Target, an ASCH domain-containing protein from Alphaproteobacteria: MTVPPAATPCRALSIKQPWAHHIVCGRKDVENRSWNTAYRGTLLVHAARSTAEDPDLIRRLDLPLGGIVGAVDVVECVTDHPSPWFFGPIGWVLANPRPLPFTLCRGRLGLFTPDLTARQWETIAVALTAGAGAS

Starting antibody Fv: VH: EVKLEESGAELVRPGASVTLSCAASGYIFTFYAIHWVKQPPVGGLEWIGTLMLFMNKTAYNQNFKGRATLTADKSSSTAYMELRSLTSEDSAVYYCTRFYFTQKNRLRVWVLGYWGQGTSVTVSS VL: DIQMTQSPSSLSASLGGKVTITCQSSQDLKKYVGWYQHKPGKGPRLLIHYASTLGPDIPSRFSGSGSGRDYSFSISNLEPEDTATYYCLQKRSKLLTFGAGTKLELK

Predicted structure:
């Protein structure tokens, strides 16, 4: 297994449930943040550990917590968007949602590179290649 | 199957208030917004407002702000629109409607594709 | 607020013919325009979304085009059931605006 020179692993964003679930399923196509980013392309969706947003729904659907649950592509950042999920002030427009095998890892504030083993990264990379062919 | 079942016809006096209901089934109610649209007997369709249940937020057409209130009961999966200070100009058919999404070139496109059957309101002196 | 100017307000046309309806907006809609058919006693029916894409189970005799601020909708090979009122709808933002509508009557 080789890691390309200068290639970096995909960045991740920690998102509370059930919003992470909505994103991976494709219902939520905008992530609202107070800050802009130049990051584009594959974003790993990390489900935060908190159940505070909707504990009953999280339990009923058995939503995963504290790990990577899927991926999207960050297409652009906007200050206005027709999606019912856009509330601003900055909307990260998301495309190409796909589930990934759950990978337990610690979340961090903002964009971060998950601290994963080489085997975990390989599993993610294989799943991303399979999902990318579907679009 | 997504269904939006609206309440029955209303006959009300000018100055009164009316509350219309929209019972949703076939999907997880809090995952989608509900919109309300007016169709007067003369004139065109007019958007009243949107209840975004997943964020507990509302947006209103300025023409209805202060007179319309959008609420919901999550336990019964029912959305409500209260319209106050009715006049004969409020005589209309009122629809509830829900987005669904479709895909165009990998983008999500939100459309108003699920509609209730409409509730007729007649404001009569 | 985004303003929508729909033209014409009414049309009369013959079976088998073609009609074209336009909507102009005060702002660039980035193709976030839908076209709806509305008949009395029924809820509105989505025909076209994203300016030019047919809705589910909509015949190809319905078509849409346009970009920016200018959008068109056409019905070819008119049939009796096409008697209805047609609306454009802008969804560029969360504040929705319908055009004033176009009544289509068949001779």

The site centered on two target loops. One ran from Gly26 to Asp29 and offered charged side chains and backbone hydrogen-bonding groups. The other, from Asp80 to Phe87, presented the rings of Pro82, Pro84, Trp85 and Phe87. Nearby lay a helix bearing Trp19 and His22. Antibody residues carry the prefix H: or L: for the heavy or light chain and are numbered sequentially along each chain, while target residues have no prefix. All structures were modeled, so every effect on binding is a prediction rather than a measurement.

Round 1 made two substitutions in the starting design, H:F99L in CDR-H3 and L:K91T in CDR-L3. H:Phe99 had rested against Pro84, and L:Lys91 had only grazed Pro82. In this variant, the predicted association with the target was stronger than at the start, and it became the working design. Both new residues kept the contacts of the old ones, while H:Phe54 and L:Lys94 stopped packing against Phe87. These contacts did not explain the gain, and neither substitution could be credited alone.

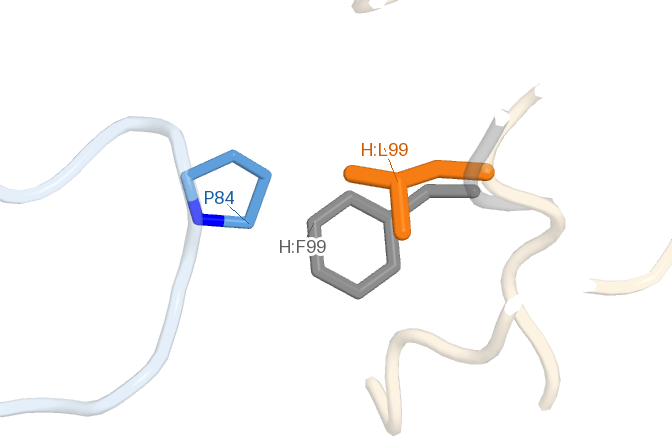
H:F99L beside Pro84, with the old side chain in gray, the new one in orange and the target in blue. Only one of the repeated predictions is pictured each time, with dashes for its possible hydrogen bonds; the text goes by what most predictions agree on, which may be fewer bonds.

Round 2 tested H:W110Y in CDR-H3. The tryptophan had spanned both loops, touching Arg27, Ser83, Pro84 and Trp85 and hydrogen-bonding to Asp29. The substitution was predicted to be affinity-neutral and was not kept. The tyrosine hydrogen-bonded to Asp29 and Ser83 and lay along Pro82 to Pro84. Elsewhere, H:Arg108 gained a salt bridge to Asp29, but H:Tyr32 and H:Phe101 lost Arg27. New polar contacts may have roughly offset lost packing.

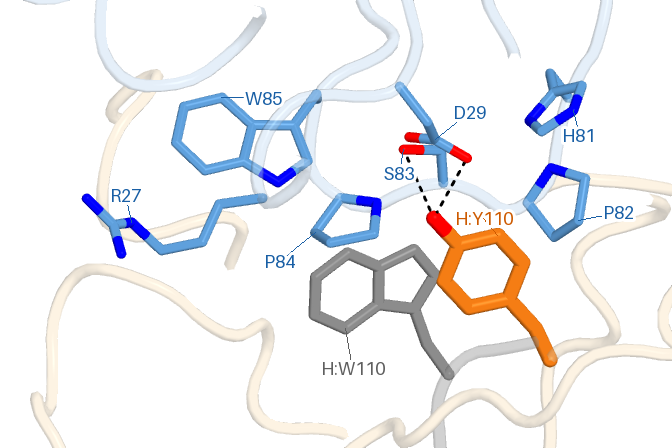
H:W110Y with Arg27, Asp29 and the stretch from His81 to Trp85.

Round 3 combined H:F31H in CDR-H1 with H:R108T in CDR-H3. H:Phe31 had touched His21, His22, Arg27 and Leu57, while H:Arg108 had lain against Asp29 and hydrogen-bonded to the Gly26 backbone. Computed affinity turned out about the same, and the working design stood. The histidine kept His22 and Arg27, adding a hydrogen bond to the latter, and the threonine reproduced the arginine's contacts. H:Arg106 picked up Asn96, whereas H:Trp110 lost Ser83 and its hydrogen bond to Asp29. The gains and losses apparently balanced.

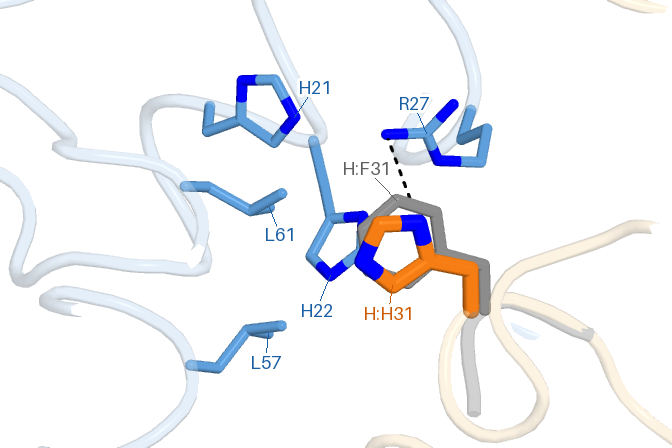
H:F31H among His21, His22, Arg27, Leu57 and Leu61.

Round 4 paired H:M52N in CDR-H2 with L:L96R in CDR-L3. The methionine had leaned on Phe87, and the leucine had made no lasting contact. Against the working design, the computed outcome was flat for binding, so both were set aside. The asparagine still met Phe87 and added a hydrogen bond to the Pro84 backbone, while the arginine merely brushed Pro82. Polar groups must shed water to bond at an interface, which may explain why the new hydrogen bond brought no net benefit.

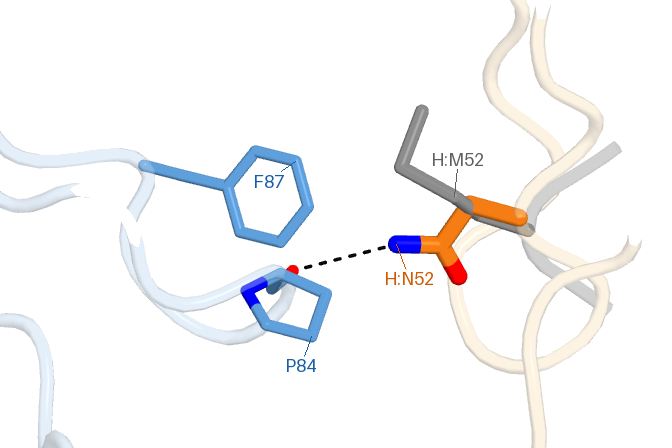
H:M52N next to Pro84 and Phe87.

Round 5 introduced H:Y32F in CDR-H1 together with H:W110D. H:Tyr32 had packed against Arg27, and H:Trp110 had bridged the two loops. With these swapped in, the antibody ended up a far weaker binder in the model, and the pair was rejected. H:Phe32 preserved the Arg27 contact, but the aspartate scarcely reached even Pro84. Position H:110 was therefore the likelier cause, since a broad ring had given way to a small negative group near the target's own Asp29, although this round did not separate the substitutions.

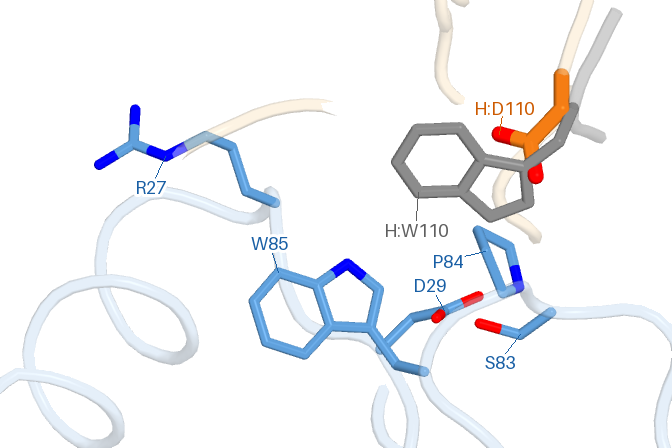
H:W110D with Arg27, Asp29, Ser83, Pro84 and Trp85.

Round 6 made H:F101I in CDR-H3 and L:Y32N in CDR-L1. The phenylalanine had lain against Arg27 and the tyrosine against Pro82. In this variant, the modeled hold on the target was weaker than in the working design, which was retained. Each replacement made only glancing contact with its former partner. Flat aromatic faces pack well against both arginine and proline, so the loss of either ring, or both, could have been responsible.

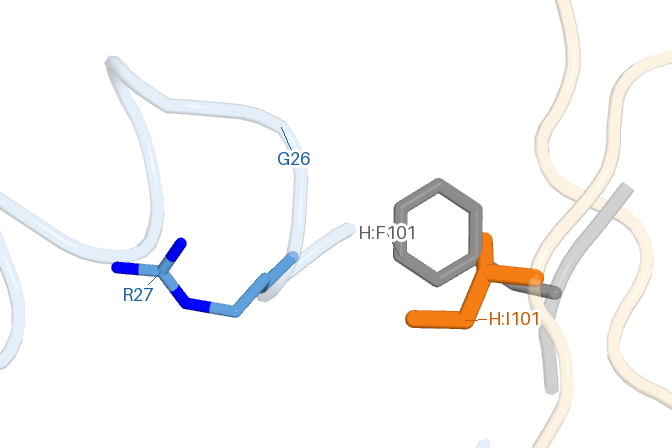
H:F101I near Gly26 and Arg27.

Round 7 tested H:N105G, at a CDR-H3 position with no consistent target contact. It was predicted to be affinity-neutral and was not adopted. The glycine also stayed clear of the target, which suggested that this side chain contributed little to the interface.

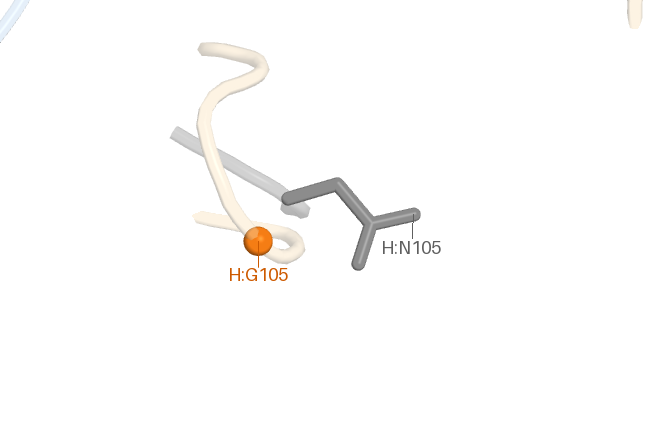
H:N105G, with no target residue close enough to be drawn.

Round 8 joined H:R106K in CDR-H3 to L:K94Y in CDR-L3. The arginine had formed a salt bridge with Asp73, and the lysine had donated a hydrogen bond to the Phe86 backbone. Predicted affinity turned out lower, and the pair was dropped. Neither new residue engaged the target steadily, and H:Met52 and H:Lys57 both lost Phe87. Keeping a positive charge had not preserved the salt bridge, but the loosening around Phe86 and Phe87 was also a plausible cause.

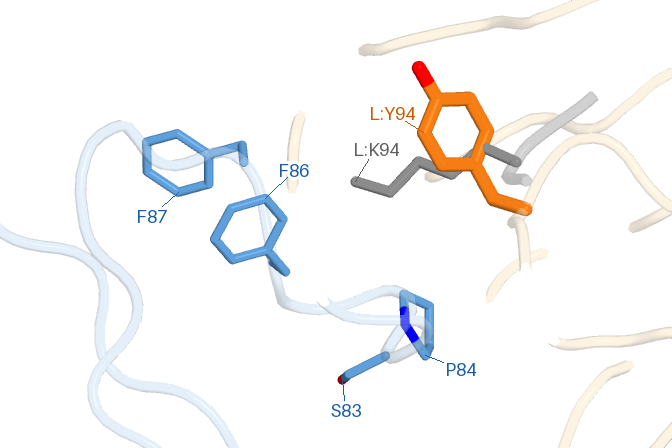
L:K94Y with Ser83, Pro84, Phe86 and Phe87.

Round 9 made H:M55L in CDR-H2, where the methionine had touched Phe87. The computed result was level with the working design, which stayed in place. Leucine, a hydrophobic residue of similar size, met Phe87 too and probably served the same purpose. The hydrogen bond from H:Trp110 to Asp29 disappeared without evident cost, as in round 3.

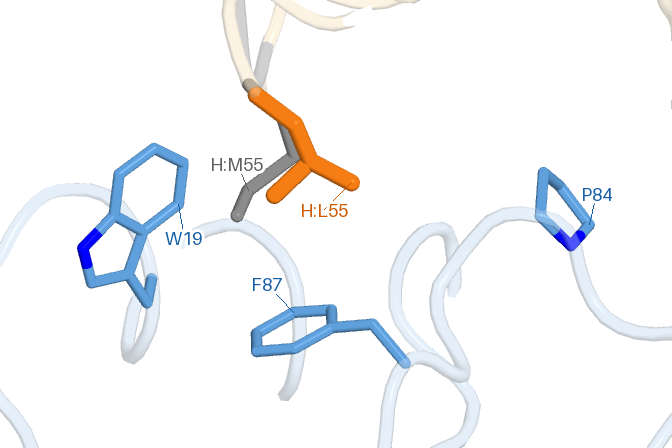
H:M55L with Trp19, Pro84 and Phe87.

Round 10 tested H:K57T, replacing another CDR-H2 residue that had rested on Phe87. With threonine swapped in, the antibody was expected to bind much like the working design, and the lysine was retained. The shorter side chain only skimmed Phe87, implying that the lysine's packing there was worth little.

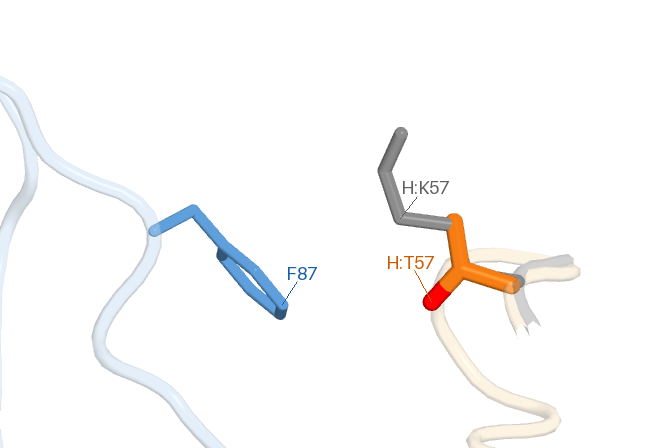
H:K57T beside Phe87.

Round 11 introduced H:M55Q, again replacing the methionine that lay against Phe87. In this variant, predicted binding was about as strong as in the working design, and the substitution was not carried forward. Glutamine maintained the contact despite its polar tip, so Phe87 seemed to accept medium-sized neighbors of differing polarity.

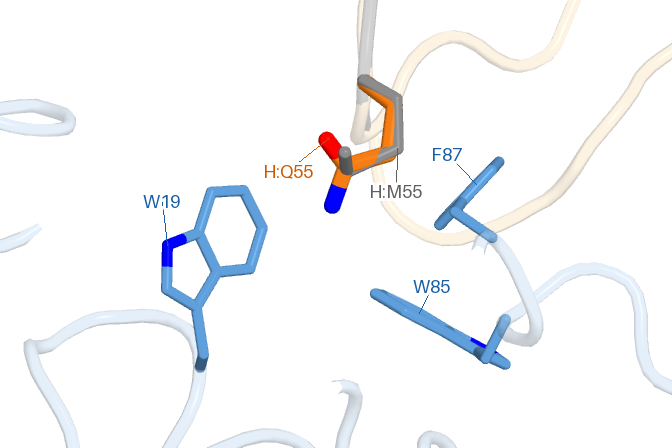
H:M55Q with Trp19, Trp85 and Phe87.

Round 12 made H:W110I alone, removing the indole that had contacted Arg27, Asp29 and Ser83 through Trp85. The substitution was predicted to be sharply affinity-reducing and was discarded. Isoleucine reached only Ser83 and Pro84. The light chain also lost the packing of L:Tyr32 against Pro82 and the salt bridge from L:Arg92 to Asp80. Taken with the tyrosine and aspartate variants, this suggested that hydrophobicity was insufficient and that H:110 needed an aromatic side chain long enough to reach both loops.

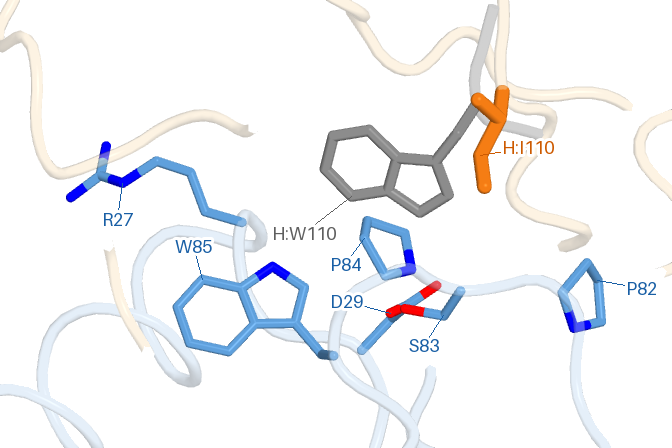
H:W110I with Arg27, Asp29 and Pro82 through Trp85.

Round 13 combined H:F31Y with H:W110Y. H:Phe31 had contacted His21, His22, Arg27 and Leu57, and H:Trp110 had linked Arg27 and Asp29 to the Pro84 loop. Modeled affinity turned out higher, and this variant became the working design. The antibody shifted on the target. H:Tyr31 packed against Arg27, while H:Tyr110 hydrogen-bonded to Asp29 and Ser83 and lay along His81 to Pro84. H:Phe54 gained His22, H:Met55 gained Trp85 and H:Leu107 gained Val75, whereas H:Tyr32, H:Met52 and H:Leu99 lost Arg27, Phe87 and Pro84, respectively. Since H:W110Y alone had been neutral in the same background, the gain appeared to require H:F31Y, perhaps through the shifted pose. Whether H:F31Y would have sufficed alone was not tested.

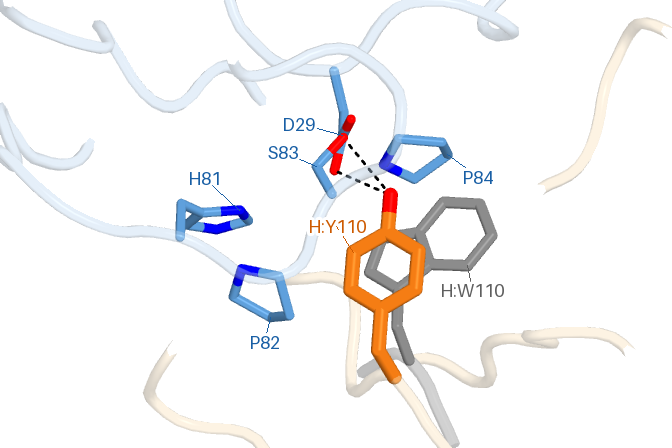
H:W110Y with Asp29 and His81 through Pro84, the old binder superimposed on the new pose.

Round 14 made the adjacent CDR-H3 substitutions H:R106Q and H:L107H. In the new pose, the arginine had only brushed Ala95, Asn96 and Ser135, while the leucine had rested on Val75. Against the working design, the computed outcome was flat, and neither was kept. Both new residues lacked steady contacts, while L:Lys94 gained a hydrogen bond to the Ser83 backbone. Either the Val75 contact mattered little or that bond compensated for it.

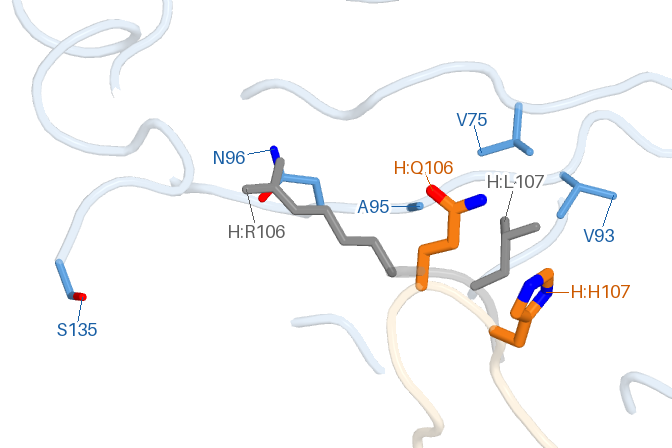
H:R106Q and H:L107H with Val75, Val93, Ala95, Asn96 and Ser135.

Round 15 tested H:M55F, where the methionine now touched both Trp85 and Phe87. With phenylalanine swapped in, the antibody ended up a stronger predicted binder and became the working design. The ring kept both partners and also reached Trp19. Meanwhile L:Lys94 gained a hydrogen bond to the Ser83 backbone and stopped packing against Phe86. A larger, flat side chain probably fitted this aromatic cluster better. The neutral results for leucine and glutamine agreed with that reading, although both came before the pose shifted.

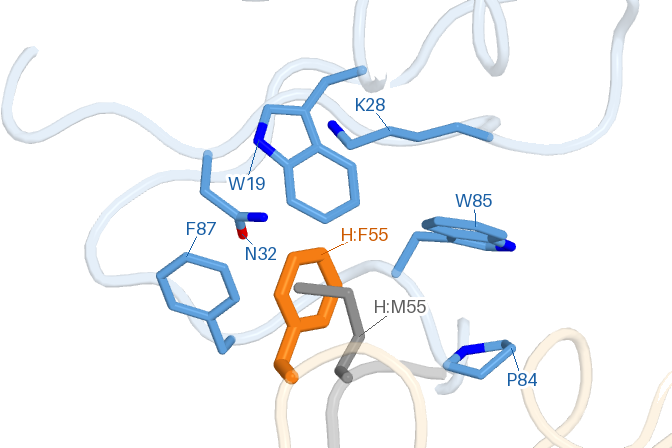
H:M55F with Trp19, Trp85, Phe87 and neighboring target residues.

The best design overall came from round 15 and carried H:F31Y, H:M55F, H:F99L, H:W110Y and L:K91T. It was predicted to bind far better than the starting design, and its interface was modeled with confidence.

Final sequence: VH: EVKLEESGAELVRPGASVTLSCAASGYIFTYYAIHWVKQPPVGGLEWIGTLMLFFNKTAYNQNFKGRATLTADKSSSTAYMELRSLTSEDSAVYYCTRLYFTQKNRLRVYVLGYWGQGTSVTVSS VL: DIQMTQSPSSLSASLGGKVTITCQSSQDLKKYVGWYQHKPGKGPRLLIHYASTLGPDIPSRFSGSGSGRDYSFSISNLEPEDTATYYCLQTRSKLLTFGAGTKLELK

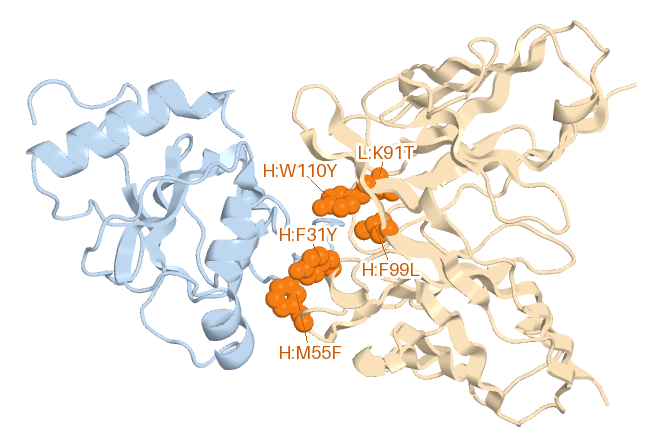
The final complex, with the target in pale blue, the antibody in pale orange and side chains that differ from the start as orange spheres.

For this target, the predictions favored aromatic packing supported by polar contacts. The clearest preference was at H:110, for a tryptophan or tyrosine bridging Asp29 and the loop around Pro84. They also favored phenylalanine at H:55 against Trp19, Trp85 and Phe87, and tyrosine at H:31 against His22 and Arg27 when paired with H:Tyr110. Leucine at H:99 and threonine at L:91 were favored as a pair. Around this core, the final model placed H:Arg108 and L:Arg92 in salt bridges with Asp29 and Glu76, and L:Lys94 on the backbone of Ser83 and Phe86, though none of these three was tested alone.

Above all, the predictions argued against a smaller, nonaromatic residue at H:110. They also disfavored removing the rings at H:101 and L:32 together, and the combination of H:R106K with L:K94Y. The other substitutions tried at H:105 to H:107, like those at H:52 and H:57, offered no predicted advantage.